# Design review of a nanobody against a DUF2267 protein

The target was a DUF2267 domain-containing protein from Thermodesulfobacteriota.

Target sequence: MSRQHSFTRIENDLLPAFRLKLGLAESTEDVRKFFGYAMADLLSKVFEGRFPAAYEDLTLAPVDDKGFAASTRLQEFPEFEAMWTASDLSAIIGRFAGVAVNRYRHLEKNPDKTESKMYPTPDRVGQGRQP

Starting nanobody, numbered sequentially and not by an antibody scheme: QVQLVESGGGLVQPGGSLRLSCAASGFTFSKYFMTWVRQAPGKGPEWIATISRRSYTAYDDSTKGRFTISRDNAKNTLYLQMTSLKPEDTALYYCAKLKLISHPLGVDGIDYRGPGTQVTVSS

Predicted starting complex, target first:
């Protein structure tokens, strides 16, 4: 009756790589894409392919209290409702959204910071050749 | 107007049972997750249980096995069956309607709550 399912194994498998992927983001749109694809991967693993998850099914919503929005088709999938209620799935999705929203806000505030890390030689004017 | 009205509280001896009801109106009851929360004197609100639209349930560990949440969508009514009551269960109990697609555990997803019904467990 009260048995709770846990997906922390899937979270542990996915969250570290997701954090690294977010560090490679060059724009807030990258963060949105990376979140959508990571959540499609999570849903595919949680439901073992019984829901054909797409990047549109969980989207980042940085201004929303929970940080994400769910598609109507996901909301109407009965196994999603079951796991949302009786497992840690909502908390796991919340943690991914939280990490993504933090990165999103950082890029809004510091738009050239990721670019510095990725491309250490930005000045080409001193190379001799002129456009 | 959303209304939630709790009933069924009262004074009960330790080990006893109570069934709380929550009558809902002013919204499409069957479309929403519903929750029971309690608040004891001098404490913050404590989440007890949540029930989904299709009656999937989740319970706080302290009441798991003793309390059962249920709903009757035809009567627009939410229930909490409480058994093996302890003095620590003394609190104001209220039902709440959750926002659509909110975190079902805890109190953060609550959209509207009722005024509550008092449960007192005392010899």
């Amino acid at each position: 009756m009260s048995r709770q399912h846990s997906f922390t194994r899937i979270e542990n498998d996915l969250l570290p790589a997701f954090r690294l992927k977010l560090g490679l983001a060059e724009s807030t749109e990258d963060v949105r894409k990376f979140f959508g694809y990571a959540m499609a991967d999570l849903l595919s693993k949680v439901f073992e392919g019984r829901f054909p998850a797409a990047y549109e099914d969980l989207t980042l919503a940085p201004v929303d209290d929970k940080g994400f929005a769910a598609s109507t088709r996901l909301q109407e999938f009965p196994e999603f409702e079951a796991m949302w209620t009786a497992s840690d799935l909502s908390a796991i999705i919340g943690r991914f959204a939280g990490v993504a929203v933090n990165r999103y806000r950082h890029l809004e505030k510091n738009p050239d910071k990721t670019e510095s890390k990725m491309y250490p030689t930005p000045d080409r004017v001193g190379q001799g050749r002129q456009p | 107007q959303v209304q939630l009205v709790e009933s069924g509280g009262g004074l009960v001896q330790p080990g006893g049972s109570l069934r709380l009801s929550c009558a809902a109106s002013g919204f499409t009851f069957s479309k929403y997750f519903m929750t029971w929360v309690r608040q004891a004197p001098g404490k913050g609100p404590e989440w007890i249980a949540t029930i989904s639209r299709r009656s999937y349930t989740a319970y706080d560990d302290s009441t798991k096995g003793r309390f059962t949440i249920s709903r009757d969508n035809a009567k627009n009514t939410l229930y909490l069956q409480m058994t093996s009551l302890k003095p620590e269960d003394t609190a104001l109990y209220y039902c709440a309607k959750l926002k659509l697609i909110s975190h079902p555990l805890g109190v953060d997803g609550i959209d509207y709550r009722g005024p509550g019904t008092q449960v007192t467990v005392s010899s």

All structures and effects on binding here were computed, so they are plausible estimates and not measurements.

## The binder loops around target E81 and W84

The first mutant carried S52R in CDR2, which was predicted to hurt binding relative to the starting design. Binder S52 had hydrogen-bonded to target E81 and rested against both E81 and T85, in a helical part of the target. Arginine might seem a natural partner for glutamate, but the mutant could not be placed reliably on the target. The site probably had room only for a short side chain.

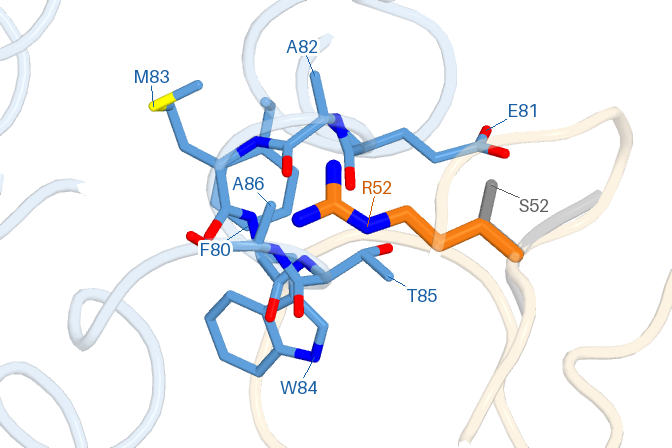
S52R laid onto the starting pose near target E81, W84 and T85, with the old side chain in gray, the new one in orange and target residues in blue. Each close-up shows one of several predicted models, with close polar atoms joined by dashes; only those that persist from model to model count as bonds in the text.

In silico, F33Y, R53I and Y59T together lowered affinity. Binder F33, in CDR1, had lain against target E81 and W84, while binder Y59 only grazed target S2. Binder R53 had formed a salt bridge with target E81 and a hydrogen bond to the backbone of Q75. No dependable complex emerged. Losing the charge pair was a plausible cause, though the replacements could not be judged separately.

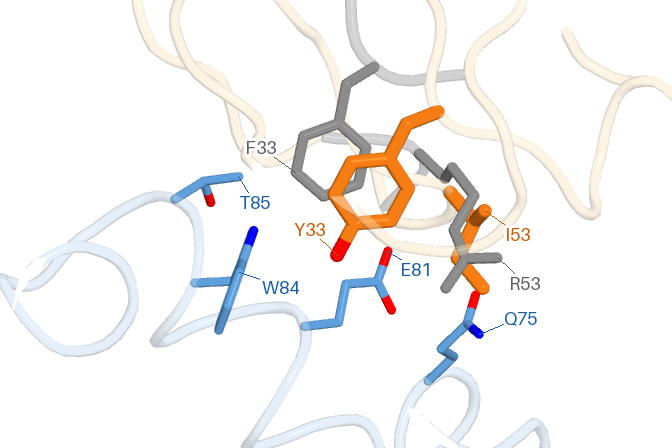
F33Y and R53I with target Q75, E81, W84 and T85.

The mutant with T50N, R54Y and K99D was set against the current lead, still the starting design, and its modelled binding was inferior. Binder T50 had hardly reached target T85, but binder R54 and K99 had formed salt bridges with target E81 and D65, respectively. Tyrosine removed a positive charge, and aspartate would have put one acid opposite another. Poorer charge matching was a reasonable inference, although the mutant's position was uncertain.

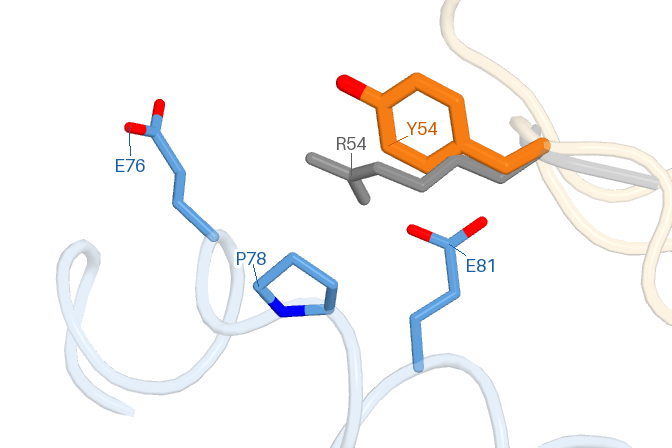
R54Y laid onto the starting pose beside target E76, P78 and E81.

When F33I and R54W were examined, predicted binding was diminished. The pair removed the aromatic ring that had met target W84, along with an arginine paired with target E81. No clear binding mode remained, and either loss could have been responsible.

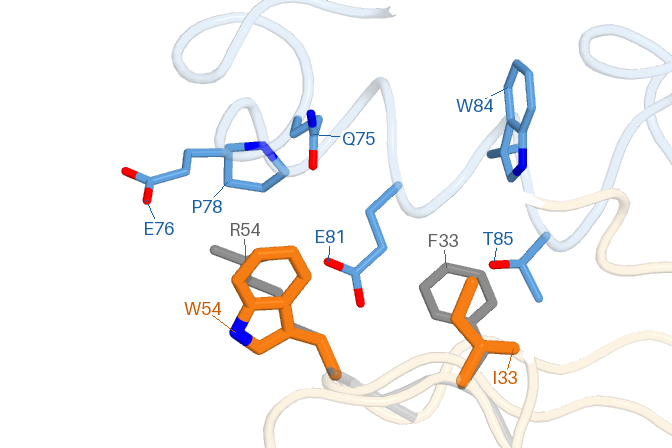
R54W and F33I overlaid on the starting pose, with target E76, P78, E81 and W84.

## CDR3 against target D65, W84 and S90

Next came Y59L, K99R and H103Q, which were expected to hurt binding. Binder H103 had hydrogen-bonded to target S90 and sat against S90 and A91, whereas binder Y59 was peripheral. Arginine kept the charge that had paired with target D65, and glutamine could still form hydrogen bonds, yet the mutant found no settled position. The contacts did not reveal which replacement mattered.

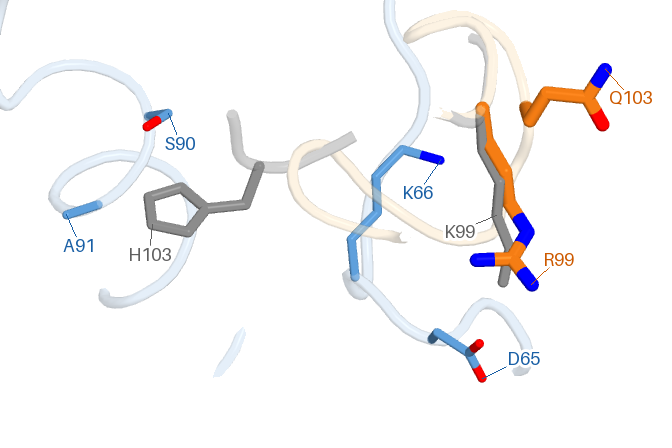
H103Q and K99R laid onto the starting pose near target D65, K66, S90 and A91.

By computation, S102I alone reduced affinity. Binder S102 had made a backbone hydrogen bond to target W84, and the mutant gave no trustworthy complex. Such a bond can in principle survive a change of side chain, so the bulkier isoleucine may have crowded the site or altered the shape of the loop.

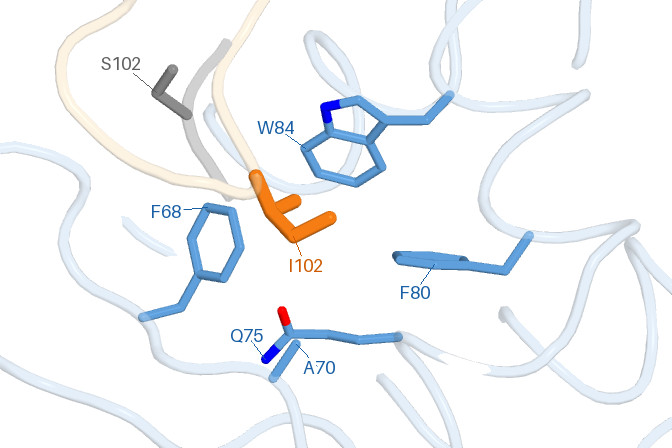
S102I with target F68, A70, Q75, F80 and W84.

## Target T85 and the surface beside Q75

Compared with the current lead, the mutant with R54M, A58L and Y59H was predicted to bind less well. Methionine could not keep the salt bridge from binder position 54 to target E81. Leucine added bulk where the small binder A58 had rested on target T85, and binder Y59 had little contact to lose. With the mutant's placement unresolved, lost charge and crowding both remained possible explanations.

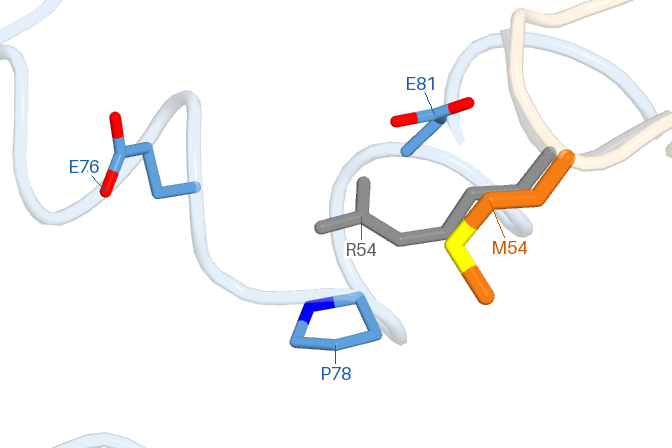
R54M overlaid on the starting pose beside target E76, P78 and E81.

R54G, Y56N and I101L were examined together, and modelled binding was about the same, so the current lead stayed. Binder G54 lost the salt bridge to target E81 but kept the backbone hydrogen bond. Binder N56 still met target A82 and T85 but no longer E81. Where binder I101 had lain against only target Q75, leucine also reached K66 and A70. Gains in CDR3 may have offset losses in CDR2, and in this combination the arginine at position 54 was dispensable.

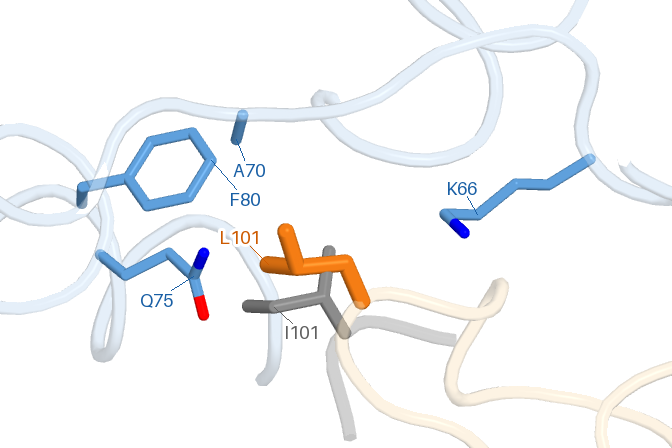
I101L with target K66, A70, Q75 and F80.

The combination of T50D, Y59F and L105V was predicted to harm binding. All three binder positions had been marginal, with T50 and L105 brushing target T85, and Y59 brushing target S2. Those slight contacts did not explain why no reliable complex formed. The new charge at position 50 might have disturbed the binder's own loops.

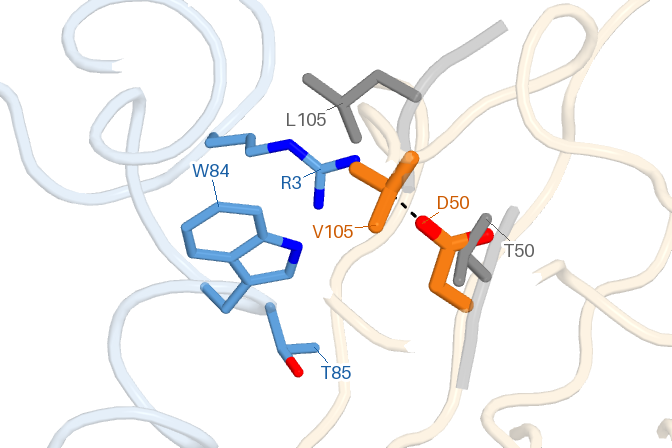
L105V and T50D with target R3, W84 and T85.

In silico, F33N with S102F weakened affinity, and the binding geometry became uncertain. Both binder positions had engaged target W84, F33 through packing and S102 through a backbone hydrogen bond. Each position had already been changed in an unfavorable mutant, which was consistent with a preference for phenylalanine at 33 and a small residue at 102.

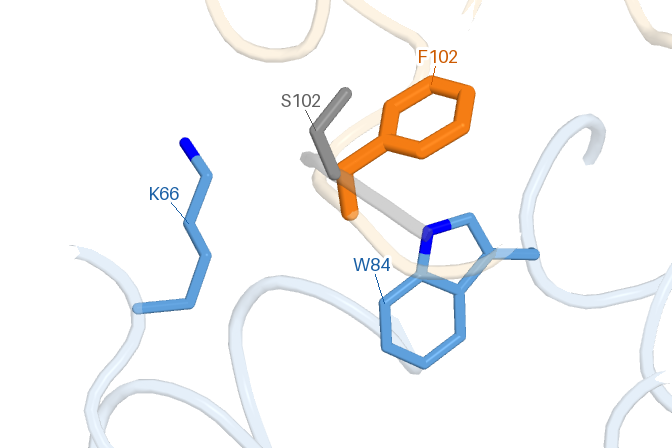
S102F with target K66 and W84.

The mutant with A58T and I101L was set against the current lead, and its predicted binding was far superior. Binder T58 rested on target T85, as alanine had. Binder L101 again extended the contact from target Q75 to K66 and A70. Leucine branches farther from the backbone than isoleucine, which may have suited this surface better. The wider contact made it the likelier contributor, although neither replacement was tested alone. Both were carried forward in the new lead.

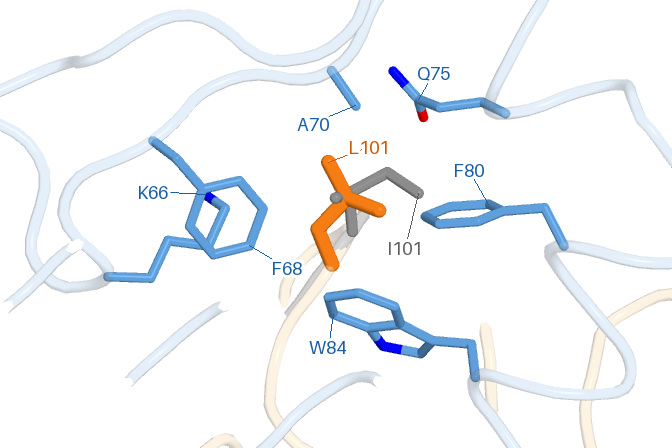
I101L among target K66, F68, A70, Q75, F80 and W84.

When Y56F and T57I were examined, computed binding was essentially unaffected, and neither was kept. Binder F56 covered target E81, A82 and T85 just as tyrosine had, suggesting that the hydroxyl added little. Binder position 57 stayed at the margin, keeping a faint contact with target T85 and losing one with A86.

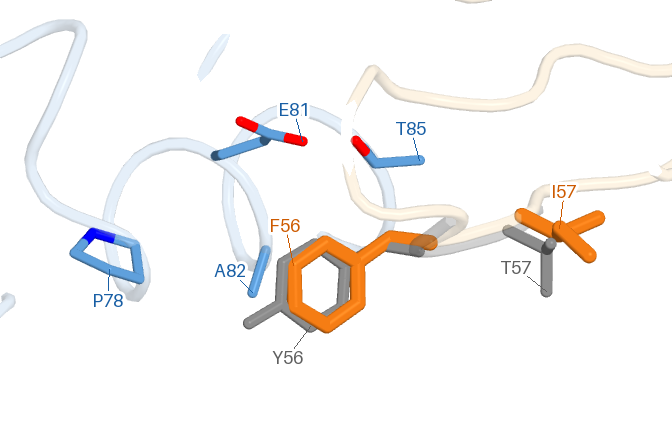
Y56F and T57I with target P78, E81, A82 and T85.

## The CDR3 backbone near target K66

L100P, made on its own, was predicted to help binding and became part of the current lead. Binder position 100 only skimmed target K66 before and after, so direct contact did not explain the gain. Proline restricts the backbone and may have held CDR3 in a shape that presented the neighboring L101 well.

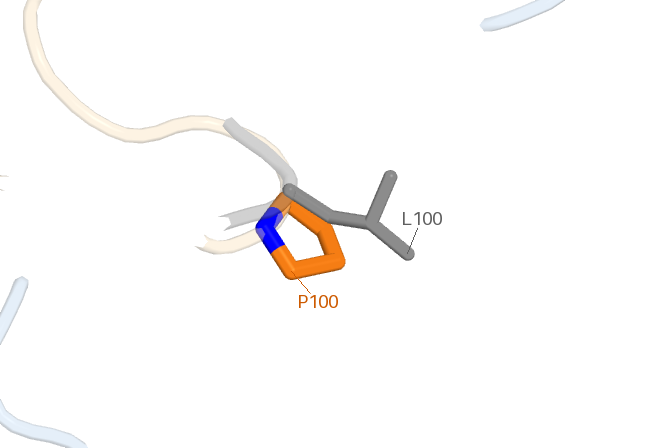
L100P, with no target residue close enough to be drawn.

## The acidic patch at target E76 and E81

By computation, S52I, R54K and T58V lowered affinity sharply. In the current lead, binder S52 hydrogen-bonded to target E81, and binder R54 formed salt bridges with target E76 and E81 and a hydrogen bond to the E76 backbone. Isoleucine removed the serine hydroxyl and added bulk, while lysine kept the charge with fewer hydrogen-bond donors. Valine removed a hydroxyl beside target T85. The mutant had no convincing placement, which echoed S52R without isolating position 52.

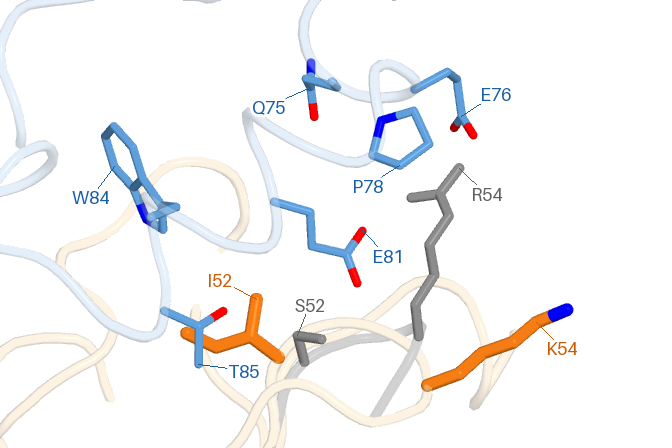
R54K and S52I laid onto the current lead's pose near target E76, P78, E81 and T85.

Against the current lead, the mutant with T50N, R53Y and L101N was far inferior in modelled binding. Binder R53 had paired with target E76 and E81, and binder L101 by then nestled against target K66, F68, A70, Q75 and F80. Binder T50 had scarcely met the target. No well-defined complex remained, plausibly because tyrosine removed a charge from the acidic patch and polar asparagine suited the largely hydrophobic leucine site poorly.

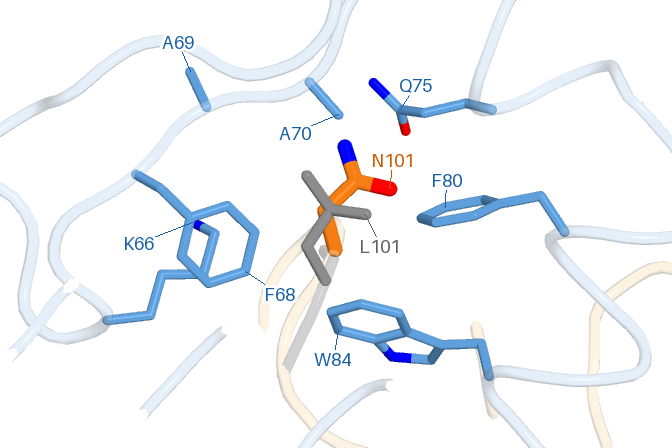
L101N laid onto the current lead's pose among target K66, F68, A70, Q75 and F80.

## CDR3 near target S90 and the N-terminus

T58A, H103N and L105R were examined together, and predicted binding was enhanced. Binder position 58 returned to alanine and still rested on target T85, while binder N103 kept the hydrogen bond that histidine had made to target S90. Binder L105 had lacked any consistent contact in the current lead, but arginine lay against target Q4 and hydrogen-bonded to it. Binder L101 also gained contact with target W84. The long polar side chain at 105 offered a plausible explanation, though its share was not isolated. All three replacements were kept.

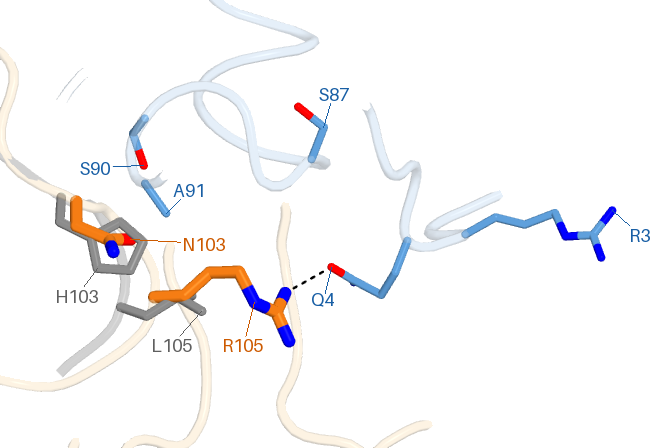
H103N and L105R with target R3, Q4, S87, S90 and A91.

## The whole interface

That last mutant was the best design overall and was predicted to bind far better than the start. It differed from the starting nanobody by L100P, I101L, H103N and L105R, all in CDR3.

Final sequence: QVQLVESGGGLVQPGGSLRLSCAASGFTFSKYFMTWVRQAPGKGPEWIATISRRSYTAYDDSTKGRFTISRDNAKNTLYLQMTSLKPEDTALYYCAKLKPLSNPRGVDGIDYRGPGTQVTVSS

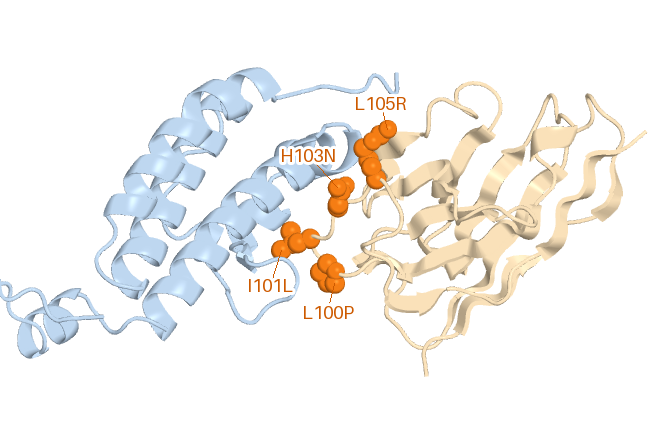
The final complex, with the target in pale blue, the binder in pale orange and the side chains that differ from the start as orange spheres.

The predictions favored a binder that met target E81 with a small hydrogen-bonding residue, S52, and paired target E76 and E81 with the positive R53 and R54. Glycine at binder position 54 was tolerated in one combination. Around this center, binder F33 covered target E81 and W84, tyrosine or phenylalanine at 56 covered target E81, A82 and T85, and alanine or threonine at 58 sat on target T85.

In CDR3, the predictions favored leucine at 101, facing target F68, A70, F80 and W84, with proline before it and the small S102 after it. Binder P104 also lay on target W84. Polar contacts completed the interface: binder K99 with target D65, binder N103 or H103 with target S90, and binder R105 with target Q4.

The clearest things to avoid were bulky residues at binder positions 52 and 102, where single replacements lowered predicted binding. Replacing binder F33, removing the positive charge at 53, reversing it at 99 and making 101 polar were also disfavored, although that evidence came only from mutants with several replacements.